# A nanobody against a putative anti-sigma factor antagonist from Magnetofaba australis

Target sequence: MFHEGVPMSGRTDEQDLLCRHMEMDGGRRLHIEASVTFGMLKTLTDFLEAQMEQKKRYEQVTVDLAGAPYLNSFFFGVLLLLREVSAAPVKLMDPNPTTLESLKKAKLDKLFEIGFQS

Starting nanobody (VHH): QVQLVEYGGGSVQAGGYLRLSCVASGSTSSIDFRGWYRQAPGKERELVASISSNGYTYYADSVKGRFTISRDNAKNTVYLQMNSLKPEDTAVYYCAASANTGGFNLYWGQGTQVTVSS

The two are predicted to dock like this:
């Protein structure tokens, strides 16, 4: 089940990343897609807060970054939050070179599994 | 265009406490992520705690329950309250901030030494 995000208010003229999320395998896995076409993190962060309140721990969390040309500062916080609902290391799939450099600069690359599918 | 200065480092005995502060100046309205990192001698710099503009916090497992990150937006200041300090907390502590100004921009302070003696 995908949930579309609504753009986060308070930042005039800035482009936000789109995040959609889907629970899979009967709720054991969480998959997230990030894209530039529209973006909103409120739906995702509200969902994660509810899961954390219920102490939900997914067996695996994956984030598909193939559609994201860069990460904004809000998304760094969301990536760290995803670790709180994941029993295994969160997998970040297909970051482009700019995104990968940003993760390394923030020392976040060591907190996640980084993978590529092509 | 963001400058960060850390205050509050020093030497304490094990079991003691310290409060670090990090004052931001410059173009601070675009800061969406603030974090405390530390680097012990011979080790890589690691993320200790962070706070997003939405108030979501992250803590490394080694400091959960002992350290608390907080902020005062009116003063552009982020704090790290460090309780029950251990010798392994000895490190240079760095404040970091990320801004969303048309891309990812990560800024670092110069660091403040924390030394915990047994």
């Amino acid at each position: 089940m995908f949930h579309e995000g609504v753009p986060m208010s308070g930042r005039t003229d800035e482009q936000d990343l789109l995040c959609r999320h889907m629970e899979m395998d009967g709720g054991r896995r969480l998959h997230i897609e990030a894209s530039v076409t529209f973006g909103m993190l409120k739906t995702l962060t509200d969902f994660l807060e509810a899961q954390m309140e219920q102490k939900k721990r997914y067996e695996q969390v994956t984030v598909d970054l193939a559609g994201a040309p860069y990460l904004n500062s809000f998304f760094f916080g969301v990536l760290l939050l995803l670790r709180e609902v994941s029993a295994a290391p969160v997998k970040l799939m297909d970051p482009n070179p700019t995104t990968l450099e940003s993760l390394k600069k923030a020392k976040l690359d060591k907190l996640f599994e980084i993978g590529f599918q092509s | 265009q963001v400058q960060l200065v850390e205050y509050g480092g020093g030497s304490v005995q094990a079991g003691g406490y310290l409060r670090l502060s990090c004052v931001a100046s410059g173009s601070t309205s675009s800061i969406d992520f603030r974090g405390w990192y530390r680097q012990a001698p011979g080790k890589e710099r690691e993320l200790v705690a962070s706070i997003s503009s939405n108030g979501y916090t992250y803590y490394a497992d080694s400091v959960k329950g002992r350290f608390t990150i907080s902020r005062d937006n009116a003063k552009n200041t982020v704090y790290l309250q460090m309780n029950s300090l251990k010798p392994e907390d000895t490190a240079v502590y760095y404040c970091a901030a990320s801004a969303n100004t048309g891309g990812f921009n990560l800024y670092w302070g110069q660091g403040t030494q924390v030394t915990v003696s047994s």

## The site

The site is mostly helical. Target F74, F76, G77, L80 and L81 form a nonpolar surface, with N72 and S73 at one end and the charged E49, R83 and E84 along its border. Target A106 and K107 lie in a neighbouring helix and loop. The nanobody meets this surface with all three CDRs and part of its framework. Both chains are numbered sequentially, without an antibody numbering scheme.

All structures and changes in binding described here come from computation, not experiment. Each round makes substitutions in the running best, initially the starting nanobody, and is compared with it.

## Contacts around target L80 and A106

Round 1 tries F33→L/N54→L/Y58→I, and predicted affinity decreases. In the running best, F33 of CDR1 and Y58 of CDR2 both rest on target L80, Y58 also hydrogen bonds to target R83, and N54 grazes target F74. The variant has no reliable pose. Losing both rings over L80 is a plausible cause, though the substitutions cannot be separated.

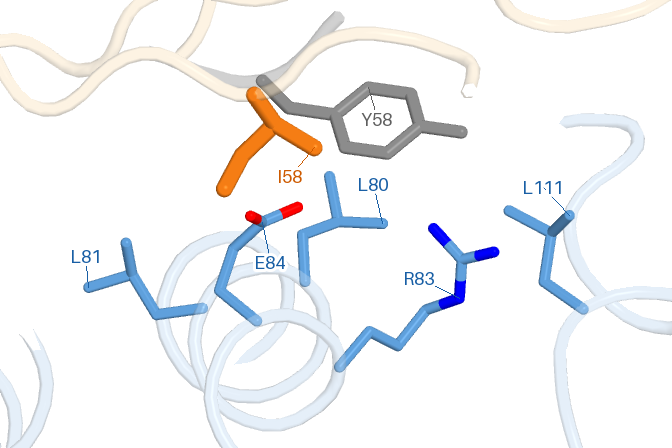
Y58→I beside target L80, R83 and L111, with the old side chain gray, the new one orange and target residues blue. Throughout, dashed lines are the polar contacts of just the one model drawn; the text counts only contacts that most of the models share.

With L106→K in round 2, predicted affinity decreases sharply. The CDR3 leucine lies against target A106, and the lysine variant cannot be placed with confidence. A positive charge probably suits neither that small nonpolar partner nor the target lysines flanking it.

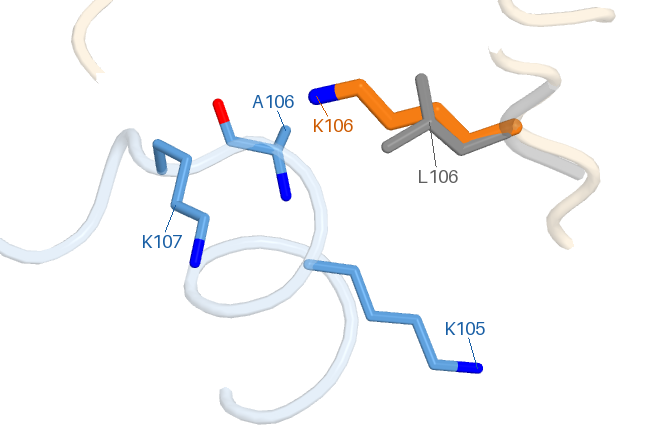
L106→K, overlaid on the earlier pose, near target K105, A106 and K107.

Round 3 makes F33→L alone and gives a much poorer predicted binder. The phenylalanine covers target L80, while leucine yields no dependable complex. Both are hydrophobic, so the ring's size and flat shape seem to matter. The contacts do not explain why the loss exceeds that of round 1, which includes this substitution.

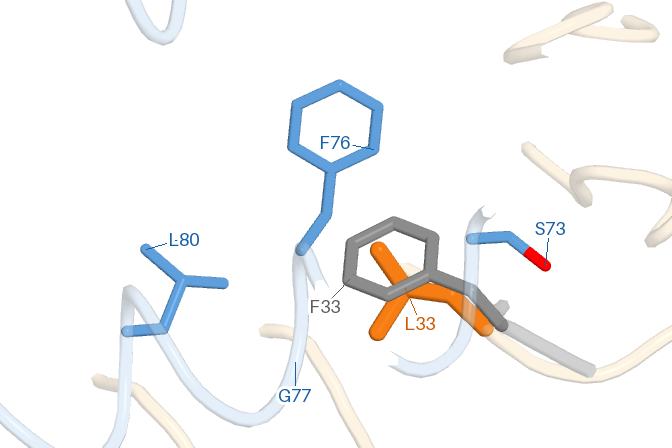
F33→L next to target S73, F76, G77 and L80.

F33→L/A99→G/F104→Y, in round 4, also decreases predicted affinity steeply. In CDR3, the backbone of A99 hydrogen bonds to target S73, and F104 sits against target F76, S102 and A106. The variant's pose is uncertain. Since F33→L is so costly by itself, this says little about the more flexible glycine or the tyrosine's added hydroxyl.

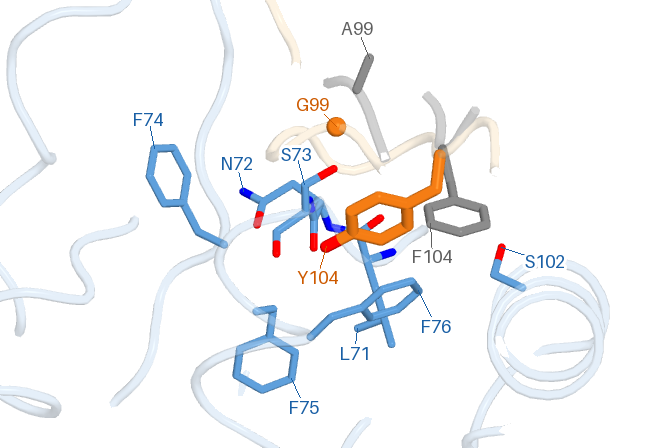
F104→Y and A99→G, overlaid on the earlier pose, with target S73, F76 and S102.

In round 5, L106→N makes a far poorer predicted binder. No credible pose emerges to replace the leucine's contact with target A106. Asparagine is neutral, so charge cannot be the whole story of round 2. Both results suggest that this position needs a nonpolar side chain.

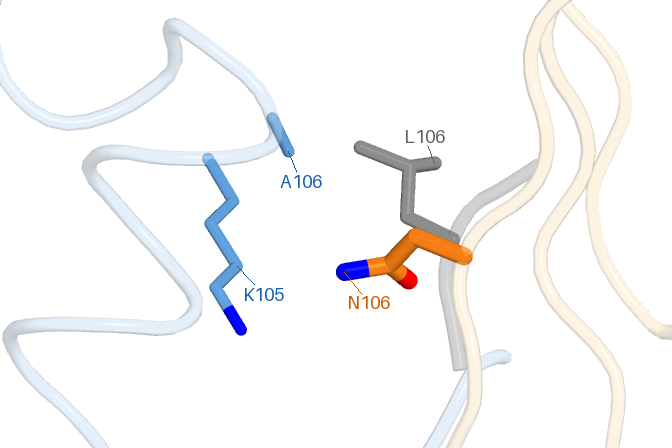
L106→N, overlaid on the earlier pose, beside target K105 and A106.

## The R83 edge and the S73 patch

Round 6 tries Y58→F, and predicted affinity is about unchanged. Removing the hydroxyl ends the hydrogen bond to target R83, but the ring stays on target L80 and now also lies against R83 and L111. The hydrogen bond appears dispensable, or else the added packing offsets it. The running best keeps Y58.

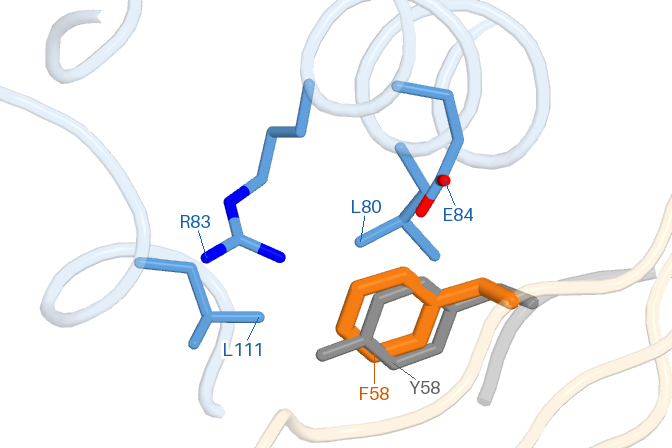
Y58→F among target L80, R83, E84 and L111.

Predicted affinity decreases greatly with Y58→R in round 7. The tyrosine's contacts with target L80 and R83 give way to an unresolved binding mode. Arginine removes the aromatic ring and would bring a positive charge toward R83, and either could account for the difference from phenylalanine.

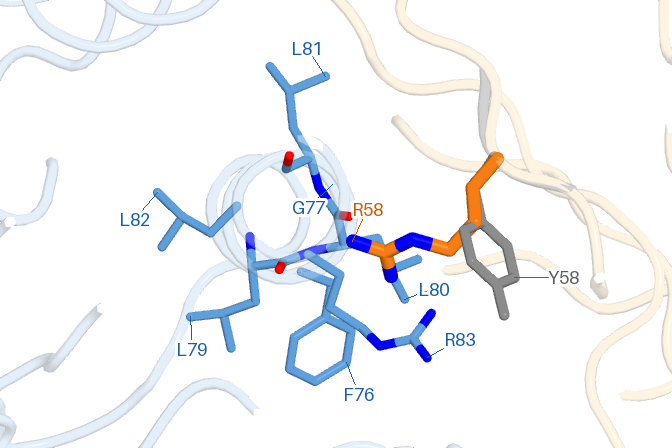
Y58→R, overlaid on the earlier pose, along target L80, L81 and R83.

Round 8 combines N54→G/S98→A/A99→L, with little change in predicted affinity. G54 gives up a marginal touch on target F74. In CDR3, A98 rests against target S73 where serine made a hydrogen bond, and L99 keeps the backbone bond to S73, which needs no particular side chain. These positions look tolerant, but none of the substitutions is kept.

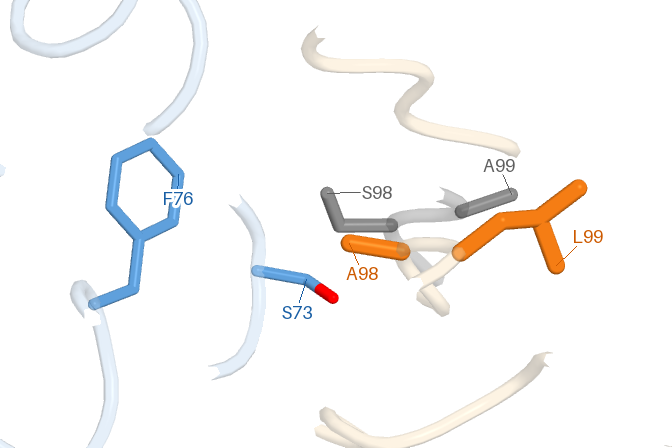
S98→A and A99→L near target S73 and F76.

Round 9 introduces F33→I/Y56→H/N100→W, and the result is a much poorer predicted binder. In the running best, F33 covers target L80, and N100 of CDR3 lies on target N72. Y56 of CDR2 hydrogen bonds to target T45 and E49 and leans on L81. The variant has no trustworthy pose. Round 3 makes the lost phenylalanine a suspect, but the smaller histidine and bulky tryptophan may contribute.

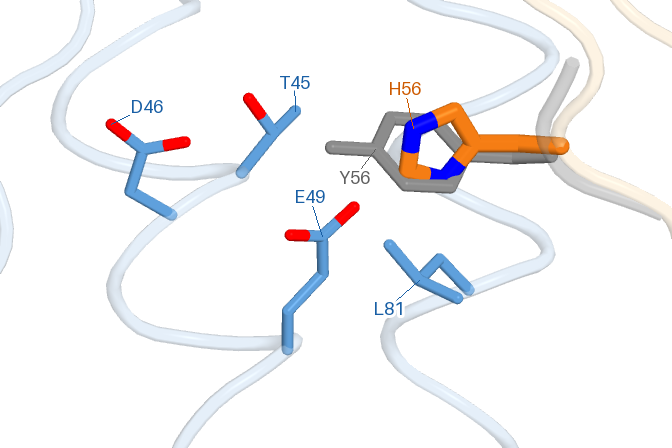
Y56→H, overlaid on the earlier pose, facing target T45, E49 and L81.

S29→D/Y58→F/S98→I leaves predicted affinity roughly level in round 10. Position 29 in CDR1 makes no lasting contact as either residue, and F58 repeats its packing on target L80, R83 and L111. I98 trades the hydrogen bond to target S73 for nonpolar contact with S73 and F76. As in round 8, that bond seems replaceable. The running best stays the same.

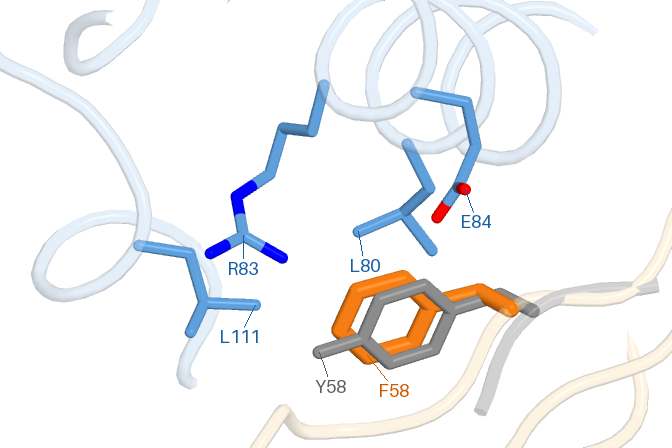
Y58→F against target L80, R83 and L111.

Round 11 reverses a CDR1 charge with D32→K, and predicted affinity decreases heavily. The aspartate fits against target S73 and F74, whereas the lysine variant finds no convincing placement. Its length or its positive charge may be responsible, but the original contacts include no salt bridge and do not settle which.

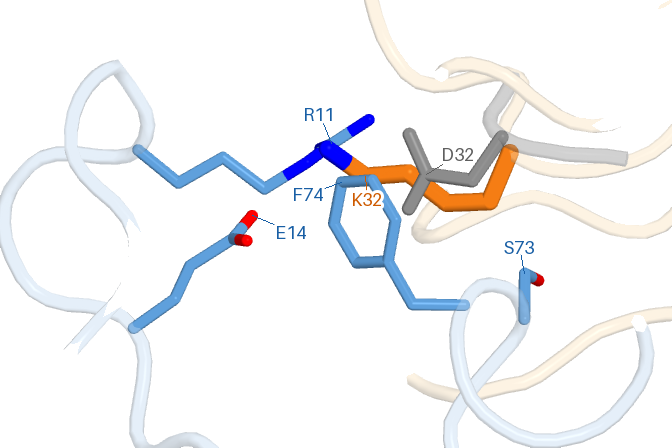
D32→K, overlaid on the earlier pose, with target R11, E14, S73 and F74.

## The helix face around target F74 and G77

Round 12 makes S52→I in CDR2, and predicted affinity increases. The serine has no persistent contact with the target, while isoleucine reaches target F74 and G77. Glycine leaves a hollow on a helix surface, which the branched nonpolar side chain probably fills. Binder F33 now also meets G77, and Y56 gains a hydrogen bond to the backbone of target T45. This variant becomes the running best.

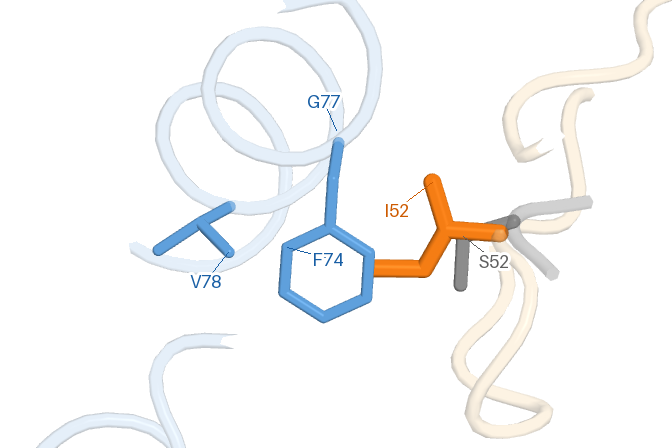
S52→I facing target F74, G77 and V78.

N54→D/Y58→W/G102→L, in round 13, is a far poorer predicted binder. In the running best, N54 lies on target M40 and F74, Y58 still engages target L80 and R83, and G102 of CDR3 skims target Y70. The variant's position is uncertain. A charge against nonpolar residues, an oversized ring or a less flexible loop could each be the cause.

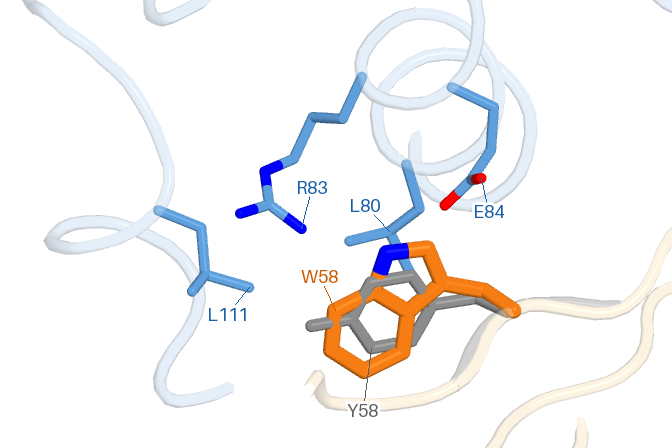
Y58→W, overlaid on the earlier pose, near target L80, R83 and L111.

In round 14, D32→S/F33→Q/A99→E brings a large decrease in predicted affinity. S32 keeps the aspartate's hydrogen bond to target S73 but loses its packing on S73 and F74. Where F33 presses on target S73 and G77, Q33 only brushes the helix, and position 99 stays peripheral. Framework E44 gains a salt bridge to target K110, but the thinner CDR1 packing likely outweighs it.

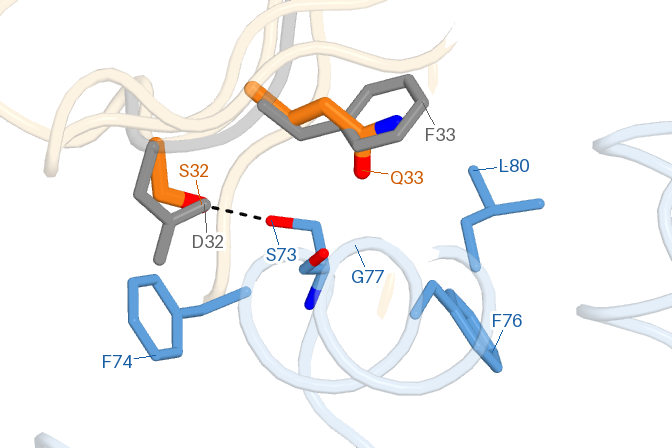
D32→S and F33→Q beside target S73, F74, F76 and G77.

Round 15 tries D32→E/Y56→D/G102→D and gives a better predicted binder. E32 stays on target F74 but loses the hydrogen bond to S73, and D102 has no regular contact. D56 still touches target E49 and L81, but gives up the tyrosine's hydrogen bonds and puts a negative charge close to E49.

These local changes do not explain the gain, which may arise elsewhere. Binder F33 regains target L80, binder E44 pairs with target K110, and the backbone of binder N100 bonds to target S73. No single substitution can be credited, and all three pass into the running best.

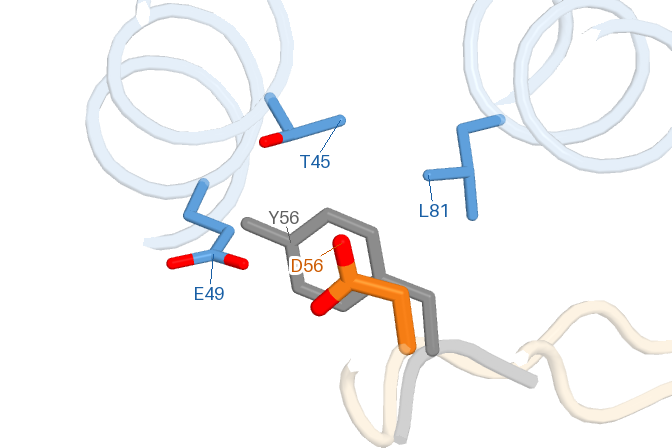
Y56→D with target T45, E49 and L81.

## CDR3 along target N72, S73 and F76

With A99→V/G103→R/F104→M in round 16, predicted affinity decreases. V99 gains a backbone hydrogen bond to target S73, but R103 loses the glycine's main-chain bond to that residue and rests on target T98. M104 keeps contact with target S73, F76 and A106 and adds a backbone bond to S102. Both position 104 and framework L47 lose target L108, suggesting a looser fit that the new bonds do not make up for.

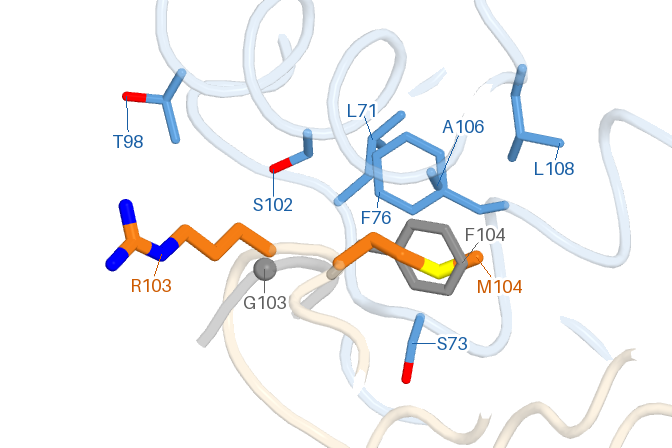
F104→M and G103→R among target S73, F76, T98, A106 and L108.

Round 17 tests N54→G/A99→L/G103→P, and predicted affinity decreases markedly. In the running best, N54 lies on target F74, A99 barely meets target S73, and G103 bonds to the S73 backbone. No reliable pose remains. G54 and L99 are tolerated in round 8, though in a different background, so suspicion falls on proline, which stiffens the loop and lacks a backbone NH.

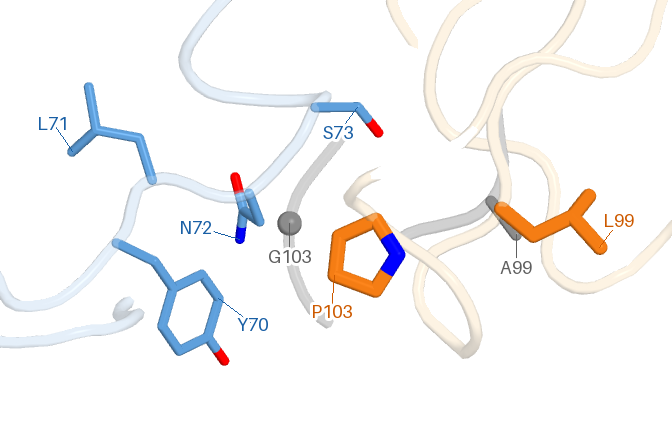
G103→P and A99→L, overlaid on the earlier pose, along target Y70, L71, N72 and S73.

N100→L, in round 18, is a poorer predicted binder. Leucine still lies against target N72, but the backbone hydrogen bond to target S73 disappears. Asparagine may favor the local loop shape that positions this bond, so the running best keeps it.

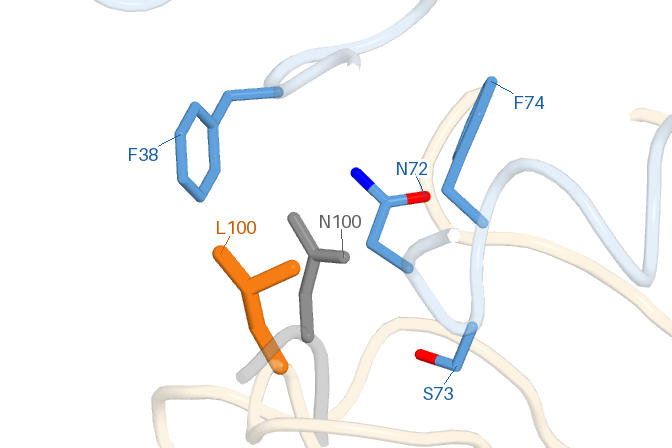
N100→L near target F38, N72, S73 and F74.

## The interface as a whole

The best design overall comes from round 15 and carries D32→E/S52→I/Y56→D/G102→D. It is a far better predicted binder than the starting nanobody, although its modelled interface is only moderately certain.

Final sequence: QVQLVEYGGGSVQAGGYLRLSCVASGSTSSIEFRGWYRQAPGKERELVASIISNGDTYYADSVKGRFTISRDNAKNTVYLQMNSLKPEDTAVYYCAASANTDGFNLYWGQGTQVTVSS

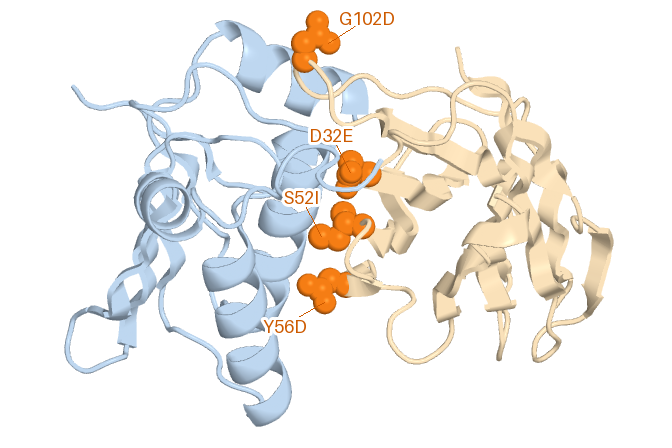
The final complex, with the target pale blue, the binder pale orange and side chains that differ from the start as orange spheres.

The predictions favor close nonpolar coverage of the target helix from F74 to L80. On the binder, that means phenylalanine at 33, isoleucine at 52 over target F74 and G77, and tyrosine or phenylalanine at 58. Around target A106, they favor leucine at binder 106, with F104 and framework Y37 and L47 alongside, though those three are never varied alone.

At target S73, the favored CDR3 makes backbone hydrogen bonds through N100 and G103, while the side chains at 98 and 99 appear more forgiving. Binder 32 accepts either acidic residue. Framework E44 and K64 form salt bridges with target K110 and E84, whose individual value is untested. D56 belongs to a favorable combination, but is no evidence that like charges help.

The predictions argue against lysine at binder 32, arginine at 58, polar or charged residues at 106, leucine at 100 and giving up the ring at 33. Less directly, they also argue against replacing the glycine at binder 103.